The target was a DUF4806 domain-containing protein from Teleostei.

Target sequence: MEVRRLGRSEPAFSPTHIKRLKSMEDFQREELLLNDRKAFDNLVLQLARIGGKDVKDCVHKVLDRLFSNFLMTQFNMKGKGKKDKMALETTCTYRAIQAAVMKWSKDATEEMIKKHASEHLKHAPTRKGGGGPTQ

Starting binder sequence: QNFFYSELSAIEKNGDSAQAQQFLNFLLRIYKKLKKKGKKSKKDKKDDKKLRRLVRAFRRAKGDIPKQVKVLKRIFRLVLRYVRRRQQ

In silico complex, binder last:
């Protein structure tokens, strides 16, 4: 029965839904596909509809919608540090997050978004599914 | 788009043949998936031939990680153009 699904593999990001990314493999696949301008613009529009109580809350909600806590533990913003963490700031996915938050709030700046994203990533190990500080 | 170049740089620096193979497999998986969705053109068939040639070059460079990474960069750019071409 799964043979009929071979040609039906859809991107995690479509006009009607956002599928949470749970593994680095899923992230890499979608990151590559975001080089399609229509896919990128669609993601920005969908993320901009998430909103929040303020810019910090919006950034947190957007990240939570896109990433499991476990996946977030594999990133920091710059990719620097003592562990093998990947840089989020250089990704198409992050550029879509940034564009979406700025589209939702005219008061949001790139530095505000980066700060809030960095803090949310840093605390991912302490949240459910984040694997704890030993990660 | 620096995420993937950072990965390739790390593969080369670490000399990790397993990671190089995993990167190739990832690119091939994406390329194969995109082919199932699109109409084949003469350019698509030309890209298929180029991809097969690059995969052979990757295999011949076994043991030479810097050369394998060079080939992976070429495969990556081919796949990236294919992804971008889908939007017209």
């Amino acid at each position: 029965m799964e043979v009929r699904r071979l040609g039906r593999s859809e991107p995690a990001f479509s006009p009607t839904h956002i599928k949470r990314l749970k593994s680095m493999e899923d992230f890499q696949r979608e990151e590559l596909l975001l080089n399609d301008r229509k896919a990128f613009d669609n993601l920005v529009l969908q993320l901009a509809r998430i909103g929040g109580k303020d810019v910090k809350d919006c950034v947190h909600k957007v990240l939570d919608r896109l990433f499991s806590n476990f996946l977030m533990t594999q990133f920091n913003m710059k990719g620097k540090g003592k562990k093998d963490k990947m840089a989020l700031e250089t990704t198409c996915t992050y550029r879509a997050i940034q564009a979406a938050v700025m589209k939702w709030s005219k008061d949001a700046t790139e530095e505000m978004i980066k700060k809030h994203a960095s803090e949310h990533l840093k605390h991912a190990p302490t949240r459910k599914g984040g694997g704890g500080p030993t990660q | 788009q620096n995420f993937f170049y950072s990965e390739l740089s790390a593969i080369e620096k670490n000399g990790d043949s397993a990671q190089a193979q995993q990167f190739l497999n990832f690119l091939l998986r994406i390329y194969k998936k995109l082919k199932k969705k699109g109409k084949k053109s003469k350019k698509d068939k030309k890209d298929d031939k180029k991809l097969r040639r690059l995969v052979r070059a990757f295999r011949r460079a076994k043991g030479d990680i810097p050369k394998q990474v060079k080939v992976l960069k070429r495969i990556f750019r081919l796949v990236l153009r294919y992804v971008r071409r889908r939007q017209q």

Every structure, and every gain, loss or lack of change described here, was estimated by computation rather than measured.

## Candidate 1: position 30

The mutation p.Ile30Val, in the binder's second helix, scored far below the starting design. Ile30 had rested against target Arg29 and Leu32, whereas valine, one carbon shorter, only grazed Leu32. The extra reach of isoleucine probably mattered.

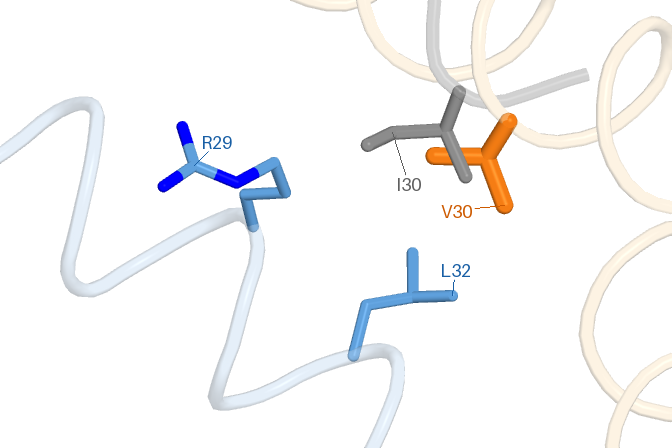
The p.Ile30Val site with target Arg29 and Leu32, showing the old side chain in gray, the new one in orange and target residues in blue. Dashes in these pictures mark polar contacts in a single prediction; only those that persist from model to model count as bonds in the text.

## Candidate 2: positions 29, 36 and 84

Together, p.Arg29His, p.Lys36Leu and p.Arg84Lys were predicted to impair binding severely. Binder Arg29 had formed a salt bridge with target Glu25, while Lys36 and Arg84 had only brushed the target. The variant could not be placed reliably, leaving the responsible mutation unknown.

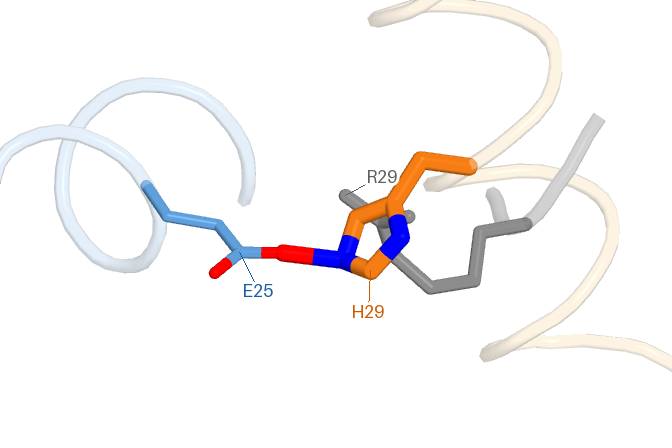
The p.Arg29His site with target Glu25.

## Candidate 3: position 7

With p.Glu7Leu in its first helix, the binder was predicted to bind better. Glu7 had hydrogen-bonded to target Gln28; leucine lightly touched Gln28 and Met86. Burying a charge is costly, so a nonpolar side chain may have suited this spot despite the lost bond. This became the best design so far.

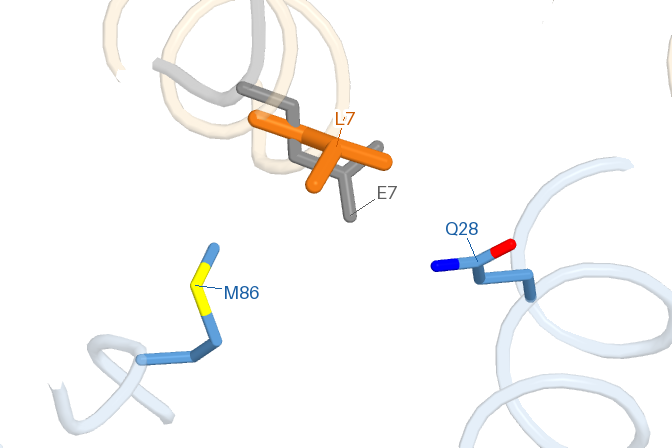
The p.Glu7Leu site with target Gln28 and Met86.

## Candidate 4: positions 83 and 87

The pair p.Val83Pro and p.Gln87Met came out far behind in the prediction. Val83, in the fourth helix, had nestled against target Leu33, Asn35 and Asp36, and Gln87, in the tail, against Asp36. No dependable complex emerged. Proline may have disrupted the helix, though it was not tested alone.

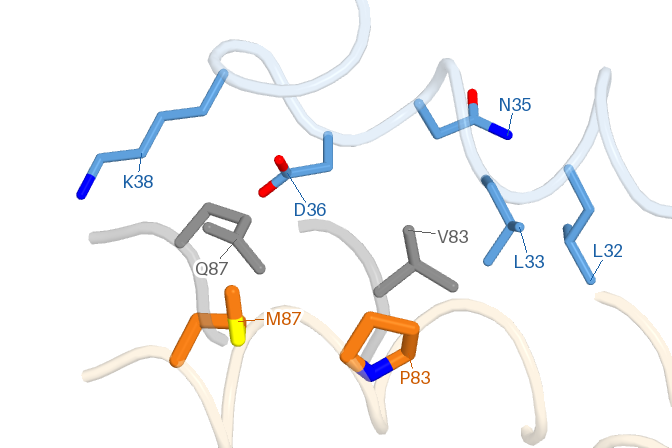
The p.Val83Pro and p.Gln87Met sites with target Leu33, Asn35 and Asp36.

## Candidate 5: positions 3 and 76

Combining p.Phe3Trp with p.Phe76Val scored far below the best design so far. Tryptophan kept most of Phe3's first-helix contacts, lost target Glu31, and gained Phe75 and a hydrogen bond to the Ala87 backbone. Val76 lost a slight touch on target Leu32, and binder Arg84 stopped packing against Asn35. The bulkier ring may have shifted the binder, but the contacts did not single out a cause.

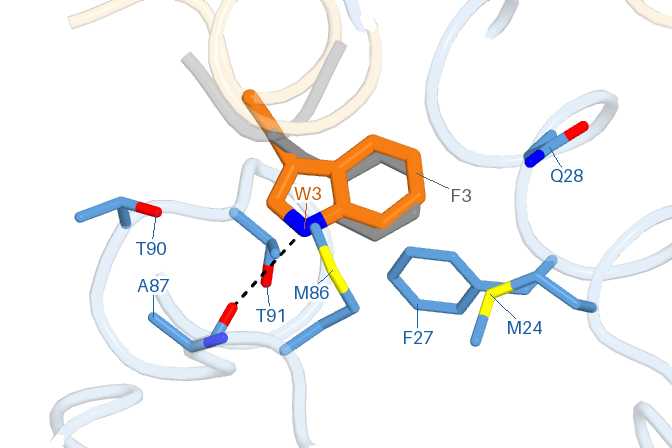
The p.Phe3Trp site with target Phe27, Met86 and Ala87, the old binder overlaid on the new pose.

## Candidate 6: positions 30, 33 and 37

The second-helix mutations p.Ile30Val, p.Lys33Gln and p.Lys37Leu were predicted to impair binding. Valine again lost target Arg29, though it packed against Leu32. Gln33 gained a hydrogen bond to that arginine, position 37 made no lasting contact, and binder Arg84 let go of Asn35. The new bond apparently did not offset the losses.

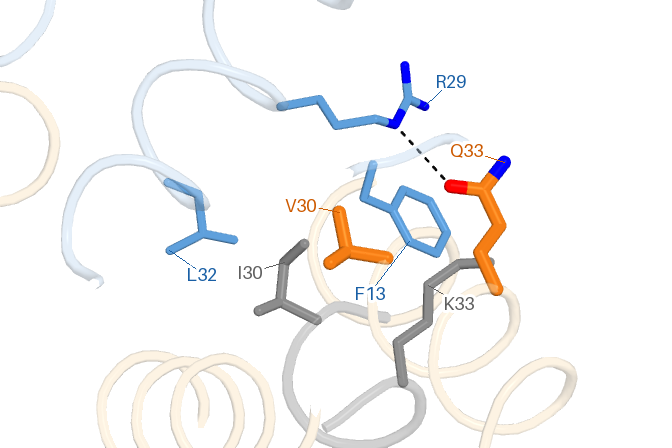
The p.Ile30Val and p.Lys33Gln sites with target Arg29 and Leu32.

## Candidate 7: positions 2, 3 and 4

A candidate carrying p.Asn2Ser, p.Phe3His and p.Phe4Asn was predicted to bind much worse. Asn2 had only skimmed target Thr90, but Phe3 had covered a patch including Phe27, Met86 and Thr91, and Phe4 had lain against Gln28, Glu31 and Leu32. Making both positions polar plausibly removed an anchor, and the binder's placement became uncertain.

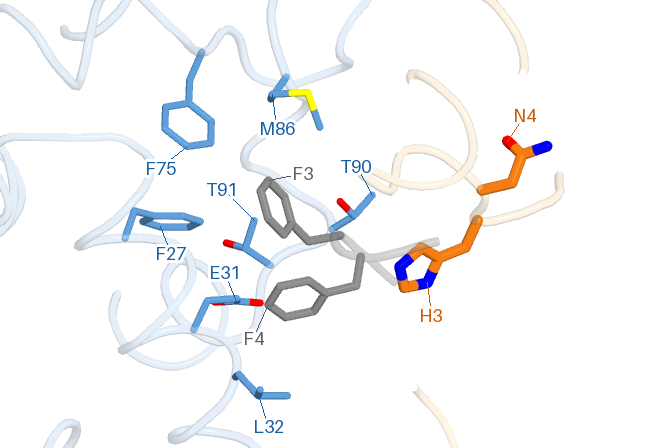
The p.Phe3His and p.Phe4Asn sites with target Phe27, Leu32 and Met86, the variant overlaid on the earlier pose.

## Candidate 8: positions 2, 3 and 84

The set p.Asn2Glu, p.Phe3Leu and p.Arg84Ile fell far behind in the prediction, and no trustworthy pose was found. Leucine lacks Phe3's broad ring, and isoleucine cannot form the hydrogen bond Arg84 had made to target Asn35. Either loss, or the new charge near target Thr90, could have contributed.

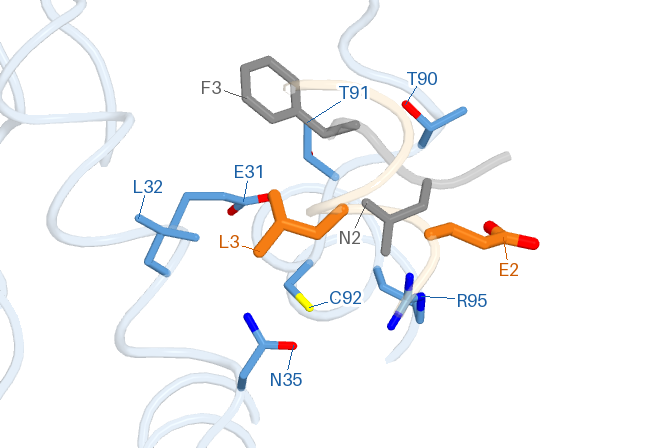
The p.Phe3Leu and p.Asn2Glu sites with target Glu31, Thr90 and Thr91.

## Candidate 9: positions 7, 27 and 80

Introducing p.Leu7Val, p.Leu27Arg and p.Leu80Met was predicted to impair binding greatly. These leucines had lightly met target Gln28 and Met86, grazed Leu32, and packed against Asn35, respectively. With no reliable complex, the cause stayed open, although a charge at second-helix position 27 might have disturbed the binder's fold.

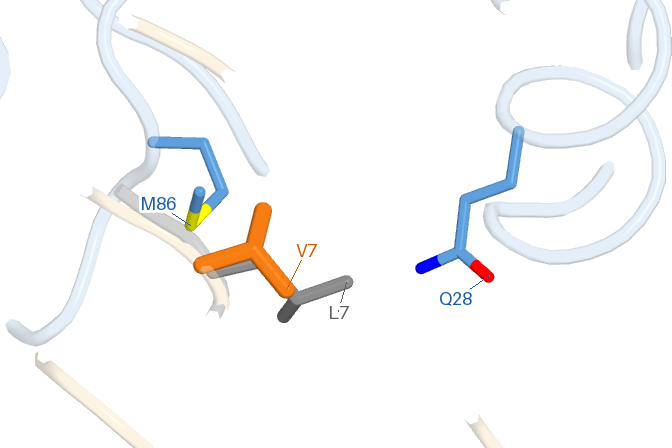
The p.Leu7Val site with target Gln28 and Met86, the variant overlaid on the earlier pose.

## Candidate 10: position 26

On its own, p.Phe26Tyr scored far below the best design so far. Phe26, in the second helix, had pressed against target Gln28, Arg29 and Leu32, and adding one hydroxyl left the binder without a convincing pose. The site may have lacked room or a partner for that polar group.

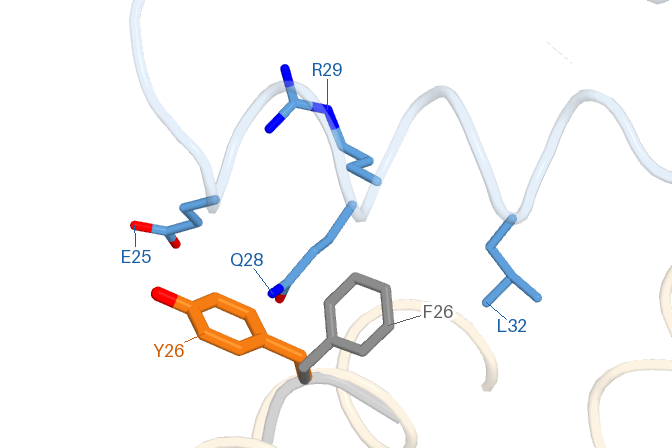
The p.Phe26Tyr site with target Gln28, Arg29 and Leu32, the variant overlaid on the earlier pose.

## Candidate 11: positions 29, 80 and 84

With p.Arg29Asn, p.Leu80Ile and p.Arg84Ala, the binder was predicted to bind far worse. Asn29 lost the salt bridge to target Glu25, and Ala84 abandoned Asn35, merely brushing Asp36. Ile80 kept Asn35 and added Leu32, and binder Phe3 gained a backbone hydrogen bond to Thr90. The lost polar contacts may have outweighed these gains.

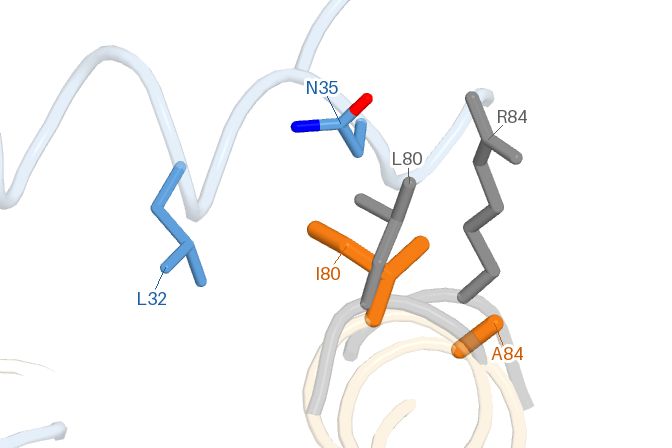
The p.Leu80Ile and p.Arg84Ala sites with target Leu32 and Asn35, the old binder overlaid on the new pose.

## Candidate 12: positions 52 and 83

Pairing p.Arg52Lys with p.Val83Asn put the design far behind in the prediction. Position 52, in the third helix, had no stable target contact either way. Asn83 only skimmed target Leu33 and Asp36, where valine had packed firmly, and both it and binder Arg84 lost Asn35. Position 83 was therefore the likelier cause.

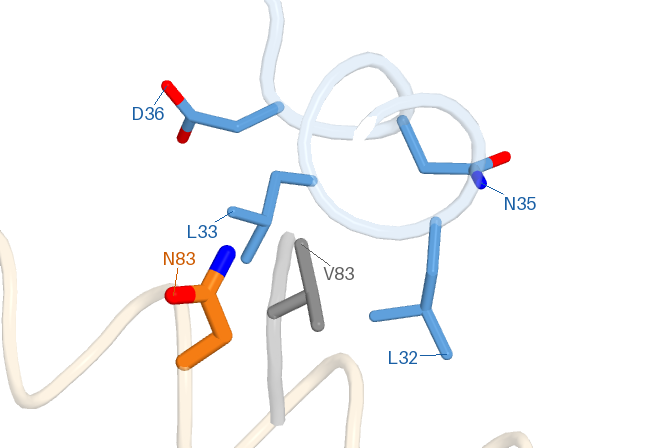
The p.Val83Asn site with target Leu33, Asn35 and Asp36.

## Candidate 13: positions 33, 84 and 87

The combination of p.Lys33Gln, p.Arg84Gln and p.Gln87Asn scored above the best design so far. Position 33 made no persistent contact. Gln84 still lay against target Asn35, without arginine's hydrogen bond, and the shorter Asn87 turned simple packing on Asp36 into a hydrogen bond. That bond may have helped, but no mutation was isolated. All three were carried forward.

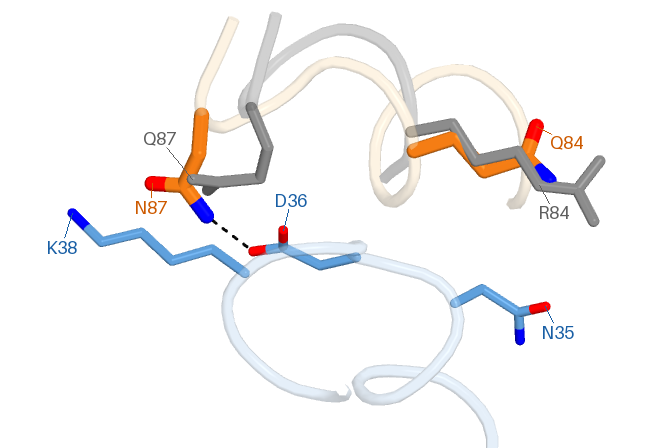
The p.Gln87Asn and p.Arg84Gln sites with target Asn35, Asp36 and Lys38, the old binder overlaid on the new pose.

## Candidate 14: positions 3 and 26

Making both p.Phe3Leu and p.Phe26Asp was predicted to impair binding sharply, and the complex could not be modelled with confidence. Phe3's ring was gone from the patch around target Phe27, and a charge replaced the ring beside target Leu32. Either could have spoiled nonpolar packing.

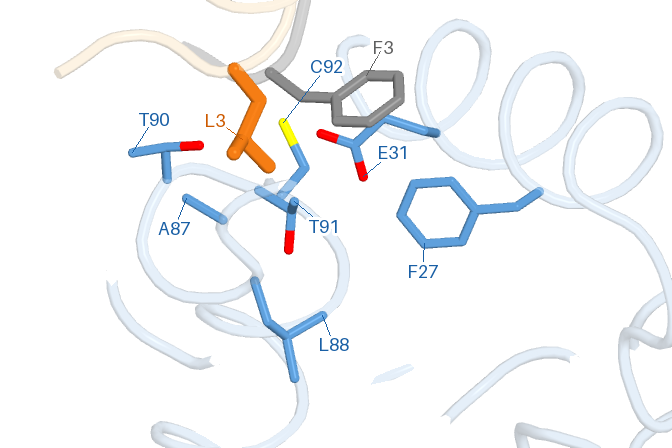
The p.Phe3Leu site with target Phe27, Glu31 and Thr91, the variant overlaid on the earlier pose.

## Candidate 15: positions 26 and 74

The mutations p.Phe26Val and p.Arg74Lys came out ahead in the prediction. Val26 kept target Gln28 and Arg29 and exchanged Leu32 for Glu25; position 74, in the fourth helix, had no lasting contact. Binder Leu7, Gln22 and Ile30 gained packing against Gln28, Glu25 and Leu33, respectively. A smaller nonpolar side chain perhaps let the helices settle closer, consistent with the tyrosine result. Both mutations were kept.

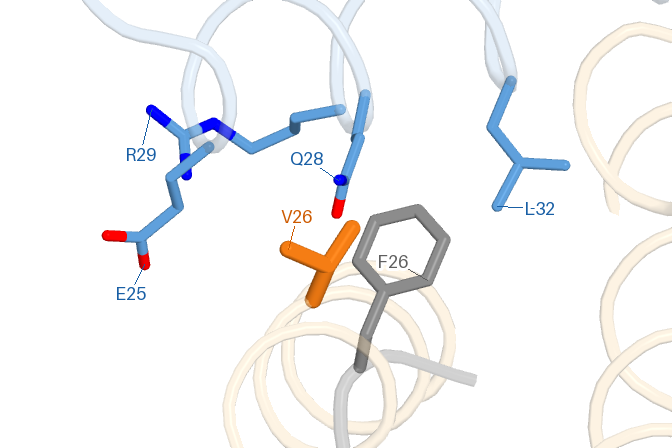
The p.Phe26Val site with target Glu25, Gln28, Arg29 and Leu32.

## Candidate 16: positions 10 and 84

Adding p.Ala10Arg and p.Gln84Arg left predicted binding essentially unchanged. Unlike alanine, Arg10 reached from the first helix to target Met86 and hydrogen-bonded to the backbone of Gly79 and Lys85. Position 84 still rested on Asn35. Extra contacts brought no evident benefit, and neither mutation was retained.

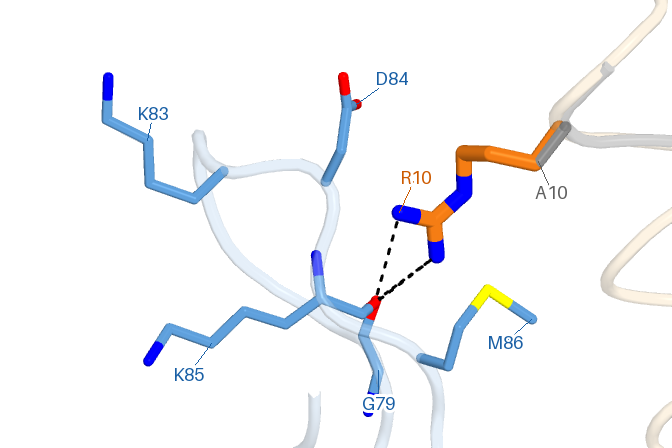
The p.Ala10Arg site with target Gly79, Lys85 and Met86.

## Candidate 17: position 29

The charge reversal p.Arg29Asp scored about level with the best design so far. Binder Arg29 by then sat near the target's own Arg29, and aspartate replaced that like-charge pairing with a salt bridge. The contacts did not explain the tie, though water often weakens exposed charge interactions. Arginine stayed.

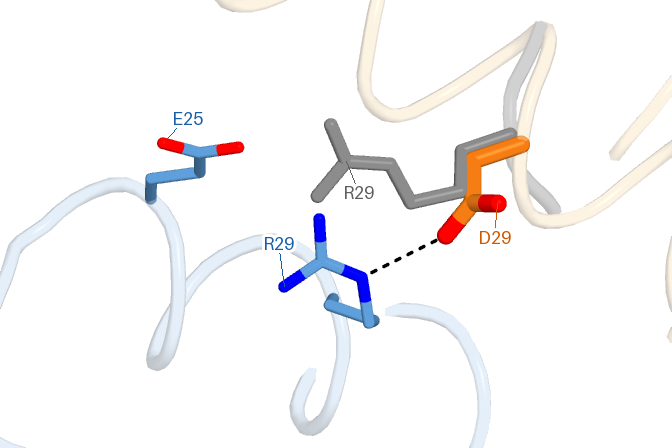
The p.Arg29Asp site with target Glu25 and Arg29.

## Candidate 18: position 83

Tested alone, p.Val83Asn was predicted to bind much worse. Valine had fitted against target Leu32, Leu33, Asn35 and Asp36; asparagine just grazed Leu32 and Asp36, and binder Gln84 lost Asn35. New packing by binder Val79 and Asn87 did not compensate. A polar amide seemed ill-suited beside the target's leucines, so it was not kept.

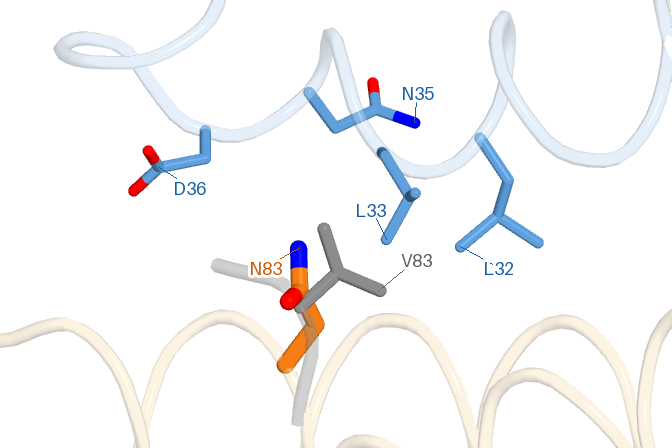
The p.Val83Asn site with target Leu32, Leu33, Asn35 and Asp36.

## The resulting design

Candidate 15 was the best overall, scoring far above the start with a confidently predicted interface. It carried p.Glu7Leu, p.Phe26Val, p.Lys33Gln, p.Arg74Lys, p.Arg84Gln and p.Gln87Asn.

Final binder sequence: QNFFYSLLSAIEKNGDSAQAQQFLNVLLRIYKQLKKKGKKSKKDKKDDKKLRRLVRAFRRAKGDIPKQVKVLKKIFRLVLRYVQRRNQ

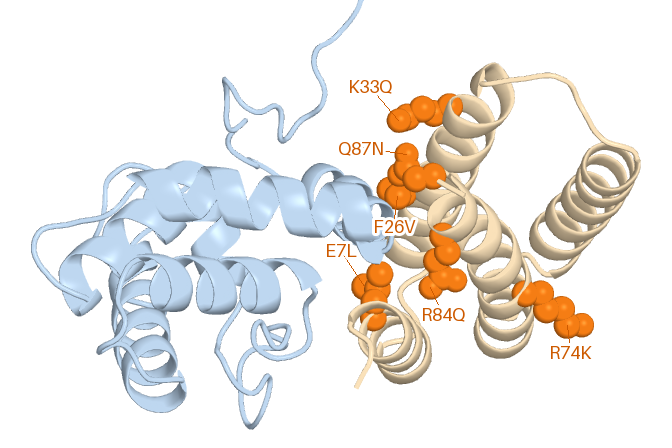
The whole final complex, with the target pale blue, the binder pale orange and side chains that differ from the start as orange spheres.

## What the predictions favored

The predictions favored nonpolar packing along the target helix from Glu25 to Asn35. Binder Phe3 and Phe4 covered the region around target Phe27, Leu32 and Met86, and every candidate replacing them fell behind, though always with several mutations at once. Leucine was preferred to glutamate at binder position 7. The second helix did best with compact Val26 and the longer Ile30, and the fourth with Val83 against target Leu32 and Leu33, supported by Phe76 and Leu80. At the polar edge, binder Gln84 and Asn87 suited target Asn35 and Asp36, although arginine also appeared acceptable at 84.

The clearest changes to avoid were tyrosine at binder position 26, valine at 30 and asparagine at 83. New polar contacts from positions 10 and 29 brought no predicted advantage, suggesting that a close nonpolar fit mattered more than added charge interactions.